# Swapping side chains in an antibody against a DUF4911 protein

The target was a DUF4911 domain-containing protein from Sandaracinus amylolyticus, possibly a single domain of it. Its site combined helical surface with neighbouring loops and a strand residue, mixing charged and nonpolar side chains.

Target: MSDTTDGASHVPLGEGLVVRRLRMQPSDIVRLRGILAGYDGLASAHGDRTGVVVLVTTTDREAELDEWLEDVAREIALEVIAE

Starting antibody Fv: VH: DVQLQESGPSLVKPSQTLSLTCSVTGDSIRYKALSWIRKFPGNRLEYMGYVSYVDTTYYNPSLKSRISITRDTSKNQYYLDLNSVTTEDTATYYCANIFLEYWGQGTLVTVSA VL: DIVLTQSPATLSVTPGNSVSLSCRASQSVDTNLHWYQQKSHESPRLLIKFASFLQSGIPSRFSGSGSGTDFTLSINSVETEDFGMYFCQQNTNRPYTFGGGTKLEIK

Modelled complex:
């Protein structure tokens, strides 16, 4: 929904950020990033040496991210960390 | 607190199917994966396999097509089936999270005629 | 399969002394090597993950080192509750495998 205020710009309300926290073997993080690179900026991925990966996207891409993640989970042993 | 508890028969006859349940409390298994491990007499541990949160499985080739790992998210349970058992399948069976950080108490299964 | 060879098979120690346990892999596992303790009638307990990271709740007298094929678990000033079996485990390559264990016992 977009709004007009006092001569200011017409701003479509952007979505907030969607975060998914994952756990996988550290060696699989490289593979996850390679797969993600094929999806046109779907999300950013931030991994550590213990195998925790944080995926960040916008709310409007949440469903696409979750569908992508389910497809990835068929190839990479991973869990989604509940928050 | 997540807790895992194995249950099932303690005695199984050769050629039968060993069937075990891992009950999970303290968290939903919807997005979790689970491993089965067994410890033979003589302190040898064997990783048996896992099931992912999208129901994809990995099985140790040593068990070939004898093993099946499944889950039921509505019951918050995982299952192990091991077909055509022999006395060599006598072991303590454990469930553990996929990264082997927390384990159930284990259940001893004896395969004996 | 990656074979993990633990030595010695049995290690006798007087409480208060320090010990080191060895795990050697038949091929590189990088740092995907983990250490477990198992006391009689208990399930395994994770001590050290990824060769050197101490698991939460584990006493600081435990430490791990190594990468590739040669790994060490060290226990400084062994306490009576430390006696039991110790296993290393790798999850770099399937099938994931465990070492044969080292029994730590009172001297």
């Amino acid at each position: 929904m977009s709004d007009t205020t006092d001569g200011a710009s017409h701003v479509p309300l952007g979505e907030g950020l969607v975060v998914r926290r994952l756990r996988m073997q550290p060696s699989d993080i490289v593979r996850l990033r390679g797969i993600l690179a094929g999806y046109d900026g779907l999300a950013s991925a931030h991994g550590d040496r213990t195998g925790v990966v944080v995926l960040v996207t916008t709310t409007d891409r949440e469903a696409e991210l979750d569908e992508w993640l389910e497809d990835v989970a068929r190839e990479i042993a991973l869990e989604v960390i509940a928050e | 607190d997540v807790q895992l508890q194995e249950s099932g028969p303690s005695l199984v006859k050769p050629s039968q199917t060993l069937s075990l349940t891992c009950s999970v409390t303290g968290d939903s298994i919807r997005y979790k994966a689970l491993s089965w491990i067994r410890k033979f007499p003589g302190n040898r541990l064997e990783y048996m396999g896992y099931v992912s949160y999208v129901d994809t499985t990995y099985y140790n080739p040593s068990l070939k097509s004898r093993i099946s790992i499944t889950r039921d998210t509505s019951k918050n349970q995982y299952y192990l089936d091991l077909n055509s058992v022999t006395t060599e399948d006598t072991a303590t069976y454990y469930c553990a999270n996929i990264f082997l950080e927390y384990w159930g108490q284990g259940t001893l299964v004896t395969v004996s005629a | 399969d990656i074979v993990l060879t633990q030595s010695p098979a049995t290690l006798s120690v007087t409480p208060g002394n320090s010990v080191s346990l060895s795990c050697r892999a038949s091929q590189s596992v990088d740092t995907n090597l983990h250490w477990y303790q198992q006391k009689s009638h208990e399930s395994p307990r994770l001590l050290i993950k990824f060769a050197s990271f101490l698991q939460s709740g584990i006493p600081s007298r435990f430490s791990g080192s190594g990468s590739g094929t040669d790994f060490t678990l060290s226990i400084n000033s062994v306490e009576t509750e430390d006696f039991g079996m110790y296993f290393c485990q790798q999850n770099t390559n399937r099938p994931y495998t465990f070492g044969g264990g080292t029994k730590l016992e009172i001297k």

All structures were computer models, and all binding outcomes were predictions from them, not measurements. H: and L: mark the binder's heavy and light chains, each numbered sequentially, and unprefixed residues belong to the target.

The heavy chain initially covered A73, R74 and the loop from A77 to V80, with CDR-H3 also reaching R23 and M24. The light chain met Q25, P26 and T50. Each mutant was built from, and compared with, the best design so far, the incumbent.

## K to H at position H:32, S to L at H:52, I to N at H:98

Making these swaps sent predicted binding sharply down. H:K32 had rested against E79, H:I98 against A77 and E79, and H:S52 had grazed A73. The mutant had no reliable bound structure. Losing a positive charge near E79 and a nonpolar surface beside A77 could both have hurt.

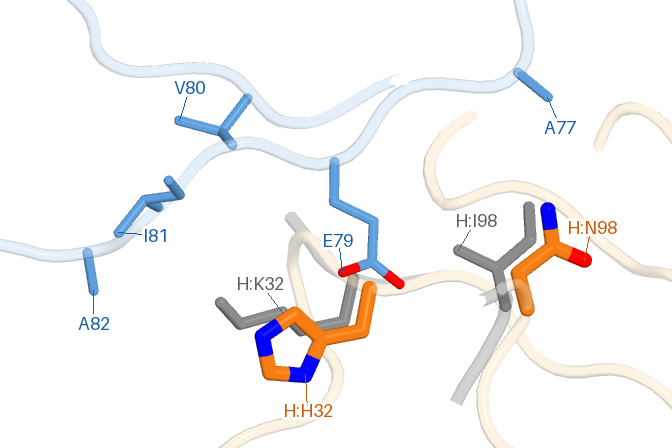
K to H at H:32 and I to N at H:98 near A77, E79 and V80, with old side chains gray, new ones orange and target residues blue. Each close-up shows one of several predicted models, with close polar atoms joined by dashes; a bond that most other predictions lack is treated as absent in the text.

## F to Q at position H:99, E to Y at H:101, T to S at L:92

Against the target, this mutant performed far worse than the incumbent in the prediction, and could not be placed with confidence. It gave up the H:F99 ring, which lay against R23, M24 and E79, and the salt bridge from H:E101 to R23. L:T92 had only brushed Q25, making the heavy-chain swaps likelier causes.

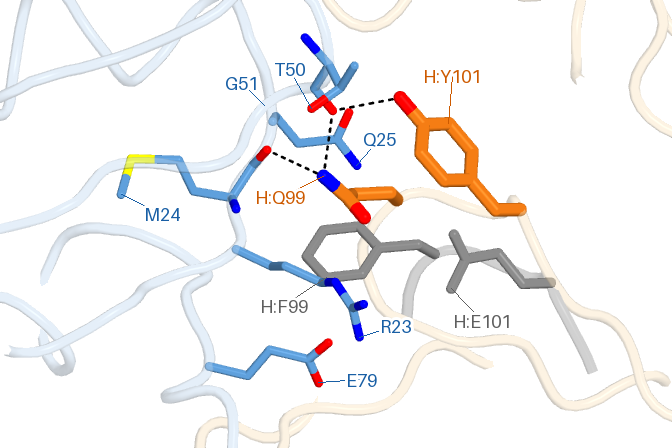
F to Q at H:99 and E to Y at H:101 near R23, M24 and E79.

## A to N at position H:33, T to N at H:56, I to G at H:98

With these swaps in place, the modelled binder appeared to underperform the incumbent badly, and its position was uncertain. H:A33 had hydrogen-bonded to E79 through its backbone, where a larger side chain might crowd the approach. H:T56 had leaned on R74, and glycine left H:98 no side chain to cover A77.

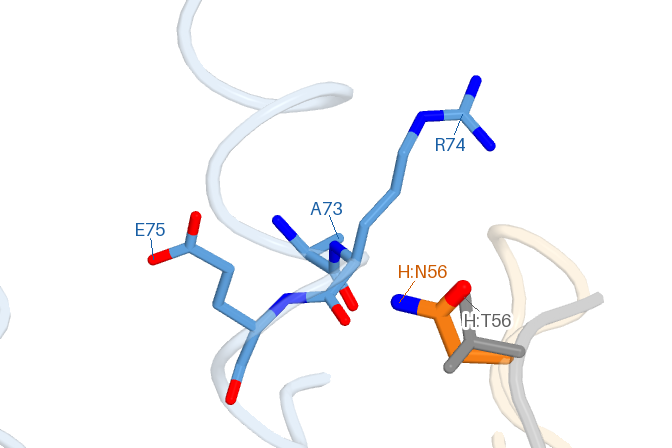
T to N at H:56 near A73 and R74, overlaid on the incumbent's pose.

## K to Q at position H:32, T to Q at H:56, F to I at H:99

Predicted binding fell steeply with this combination, and no dependable complex emerged. The original residues had touched E79, R74 and the patch around M24, respectively. Glutamine lacks lysine's charge, and branched isoleucine cannot offer a ring's flat face, but the effects could not be separated.

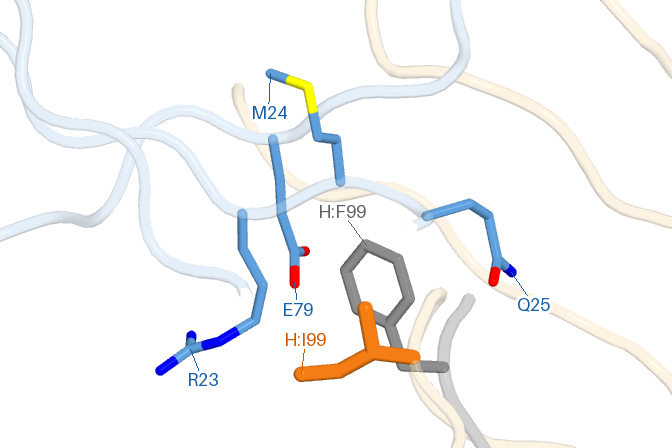
F to I at H:99 near R23, M24 and E79.

## A to N at position H:33, T to R at H:56, F to L at H:99

This mutant was computed to perform far worse than the incumbent, with no trustworthy placement. Arginine at H:56 could have repelled R74, while the other swaps disturbed residues that had both met E79.

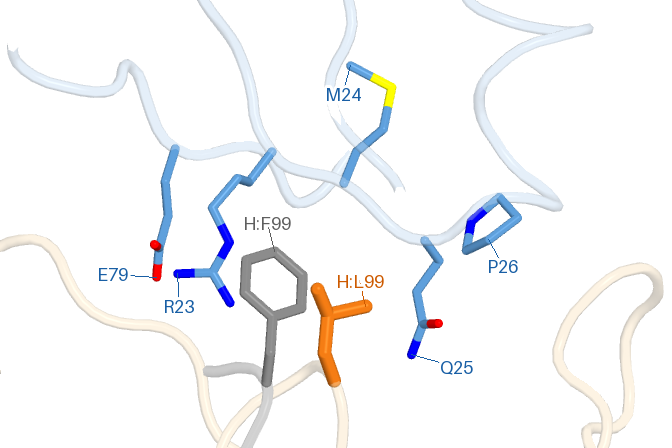
F to L at H:99 near R23, M24, Q25 and E79.

## K to I at position H:32, F to L at H:99, R to H at L:94

Carrying these swaps, the binder appeared in the model to fall well short of the incumbent, and its arrangement was unresolved. Isoleucine removed the charge near E79, and leucine again replaced the ring. L:R94 had made only glancing contact with A77.

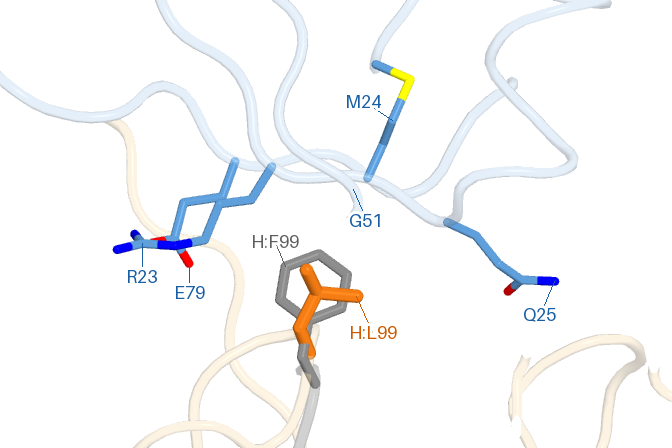
F to L at H:99 amid R23, M24, G51 and E79.

## F to L at position H:99

Making this swap alone drove predicted binding far down and left no credible complex. Leucine is also hydrophobic, so the surface formed by R23, M24 and E79 probably needed phenylalanine's size or flat aromatic shape. This swap could therefore have accounted for the preceding two results without its companions.

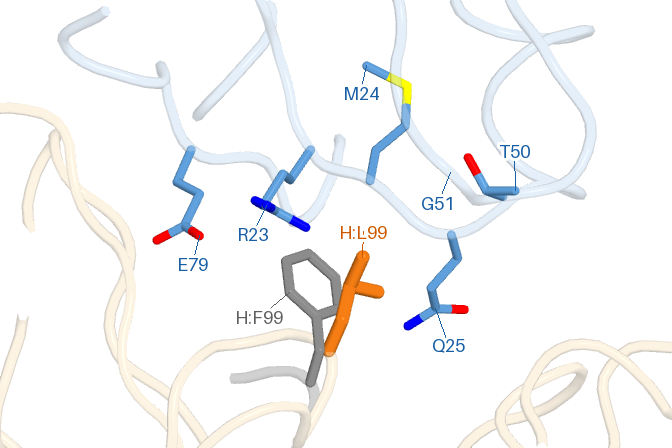
F to L at H:99 with R23, M24, T50 and E79.

## Y to L at position H:31, Y to R at H:50, N to P at L:91

The mutant performed far worse than the incumbent in the calculation, without settling convincingly on the target. H:Y31 had covered V80 and bonded to it backbone to backbone, and H:Y50 had covered A77. L:N91 had hydrogen-bonded to Q25 through side chain and backbone. Proline has neither a polar side chain nor a backbone NH, though the lost rings may also have mattered.

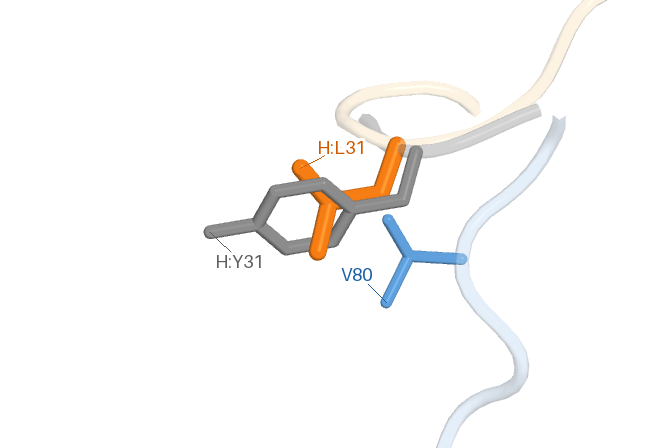
Y to L at H:31 beside V80, overlaid on the incumbent's pose.

## Y to I at position H:53, F to E at H:99, Y to T at L:96

With these swaps, the binder was predicted to trail the incumbent widely, and its placement was unreliable. H:Y53 had spanned A73, L78 and V80, whereas L:Y96 had hardly reached Q25. Glutamate at H:99 removed the ring and may have repelled E79.

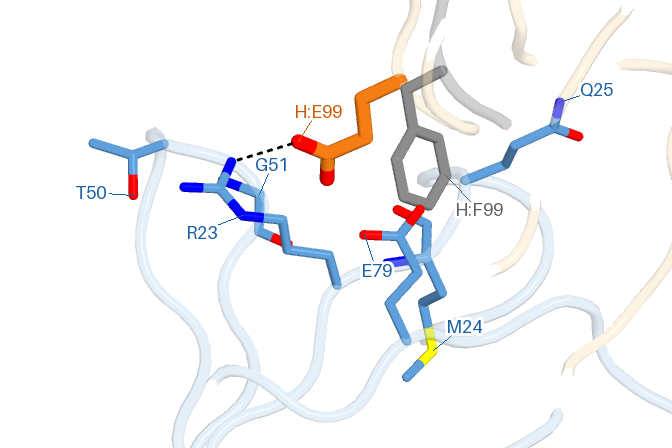
F to E at H:99 near R23, M24 and E79.

## F to Q at position L:50

Making this swap raised predicted binding, and the mutant became the incumbent. L:F50, in CDR-L2, had touched P26 and T50, while glutamine touched only P26. The contacts did not explain the gain, although a flexible polar residue may have suited this spot better.

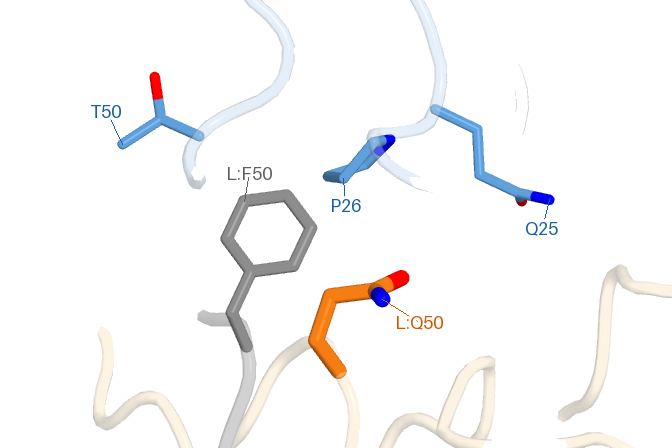
F to Q at L:50 near P26 and T50.

## Y to W at position H:31, Y to W at H:50, I to F at H:98

Against the target, this mutant was predicted to perform better than the incumbent, and its swaps were carried forward. H:W31 kept the backbone bond and packing with V80, and H:W50 still covered A77. H:F98 retained A77 but traded E79 for Q25, which H:F99 now also reached.

Meanwhile H:V54 lost touch with E70, L:Q50 left P26, and L:N32 lost a hydrogen bond to S27. Larger rings plausibly filled the interface well enough to compensate, but no swap could be credited individually.

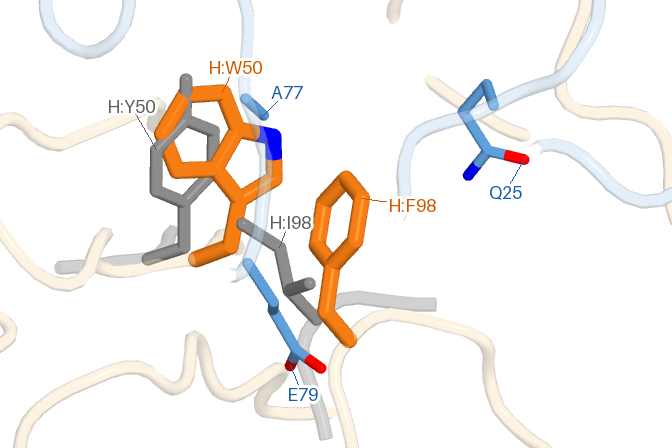
I to F at H:98 and Y to W at H:50 near Q25, A77 and E79.

## S to G at position L:52, N to S at L:91, Y to E at L:96

With these swaps in place, the modelled binder appeared to outbind the incumbent and replaced it. The smaller L:S91 kept a hydrogen bond to Q25 while giving up asparagine's packing against it. L:96 still only skimmed Q25, and L:52 made no steady contact before or after. These contacts left the gain unexplained.

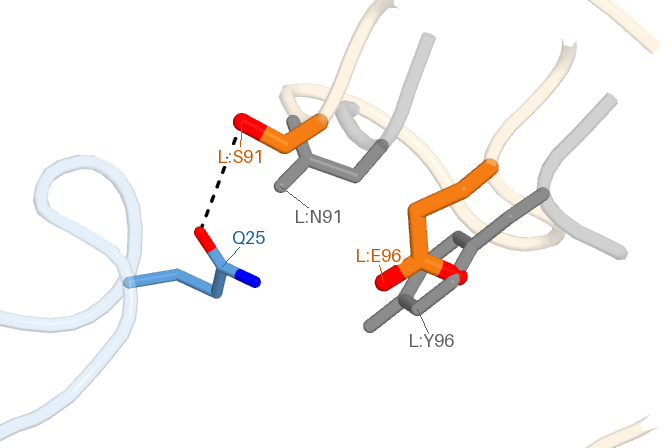
N to S at L:91 and Y to E at L:96 beside Q25.

## T to D at position H:56, E to G at H:101, S to T at L:91

These swaps lowered predicted binding greatly, leaving no well-defined complex. Glycine removed the charge that had paired with R23, a plausible cause. Threonine kept a hydroxyl but added bulk beside Q25, and H:T56 had by then been only grazing A73 and R74.

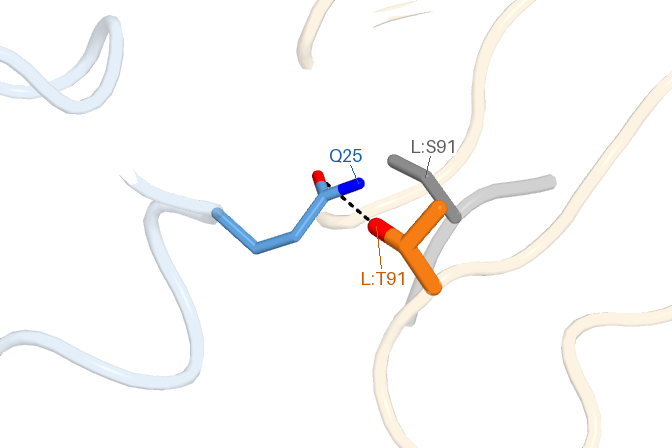
S to T at L:91 beside Q25.

## F to H at position H:99, S to P at L:91, R to K at L:94

This mutant performed far worse than the incumbent in the model, and its orientation was doubtful. Histidine offered a smaller, more polar ring where H:F99 had met R23, M24, Q25 and E79. Proline removed the hydroxyl bonded to Q25. The conservative swap at L:94, barely in reach of A77, seemed less likely to matter.

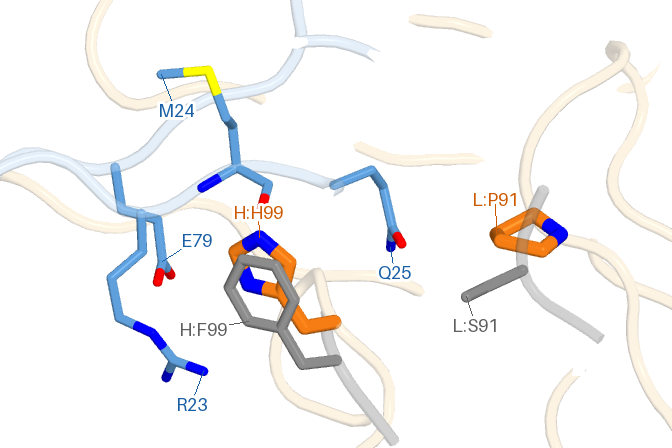
F to H at H:99 and S to P at L:91 near R23, M24, Q25 and E79.

## A to K at position H:33, V to I at H:54, S to D at L:91

With these swaps, the binder was expected to underperform the incumbent by a wide margin. It shifted on the target. H:K33 kept the backbone bond to E79, adding a salt bridge to E70 and a hydrogen bond to the L78 backbone. H:54 moved from A73 and R74 to D66, E67 and E70, while L:D91 still bonded to Q25.

H:W31 lost both its backbone bond and its packing with V80, touching A82 instead, and H:K32 left E79. The new contacts apparently did not repay those losses.

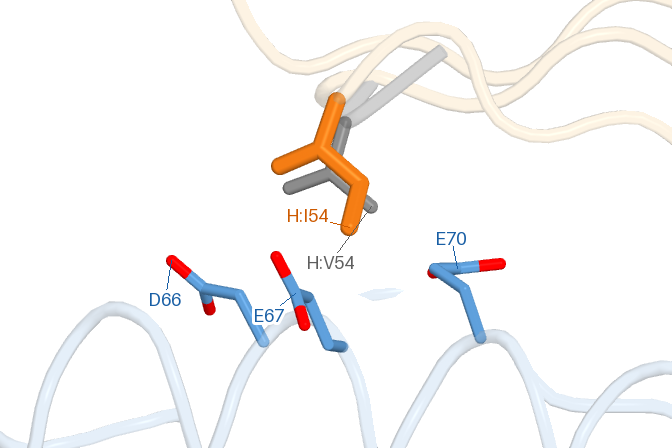
V to I at H:54 near D66, E67 and E70, with the incumbent overlaid on the mutant's pose.

## F to W at position L:53

Making this swap left predicted binding about level, so the incumbent stayed. L:F53 had lain against R49, whereas tryptophan lay against T50, apparently exchanging one contact for another of similar worth.

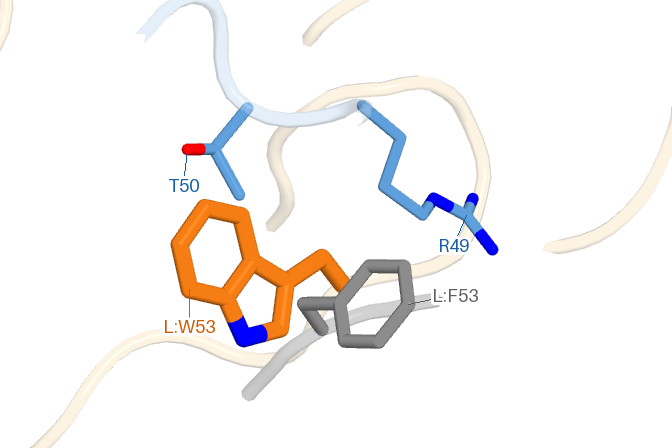
F to W at L:53 near R49 and T50.

## What the predictions favored

The best design carried H:W31, H:W50, H:F98, L:Q50, L:G52, L:S91 and L:E96. It was predicted to bind far better than the start, with a confidently modelled interface.

Final design: VH: DVQLQESGPSLVKPSQTLSLTCSVTGDSIRWKALSWIRKFPGNRLEYMGWVSYVDTTYYNPSLKSRISITRDTSKNQYYLDLNSVTTEDTATYYCANFFLEYWGQGTLVTVSA VL: DIVLTQSPATLSVTPGNSVSLSCRASQSVDTNLHWYQQKSHESPRLLIKQAGFLQSGIPSRFSGSGSGTDFTLSINSVETEDFGMYFCQQSTNRPETFGGGTKLEIK

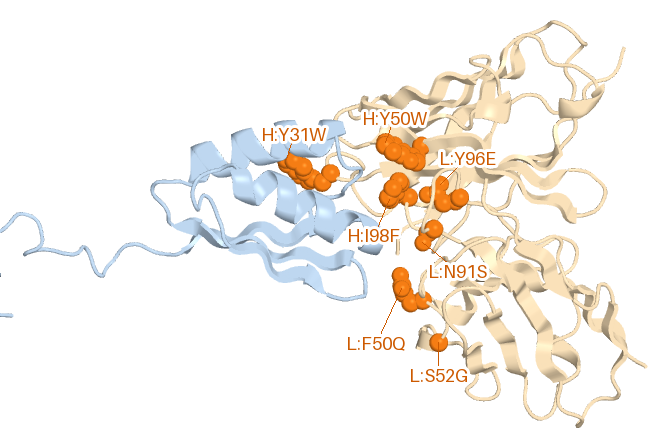
The final complex, with the target pale blue, the binder pale orange and side chains that differ from the start as orange spheres.

The predictions favored broad aromatic side chains around the loop from A77 to V80: tryptophan at H:31 and H:50, tyrosine at H:53 and phenylalanine at H:98. The clearest preference was phenylalanine at H:99, where leucine alone caused a large predicted loss.

Polar contacts framed these rings. The best model kept backbone bonds from H:W31 to V80, H:A33 to E79 and H:V54 to R74, with lysine at H:32 beside E79, an acid at H:101 for R23, and a small hydrogen-bonding residue at L:91 for Q25. L:50 favored glutamine over phenylalanine, and L:53 accepted either ring tried. L:K49 remained near the like-charged R23, an untested possible weakness.

The predictions argued most directly against replacing H:F99. Enlarging H:A33, removing the charge at H:32 or H:101, and putting proline at L:91 also looked best avoided, though each was tested only alongside other swaps.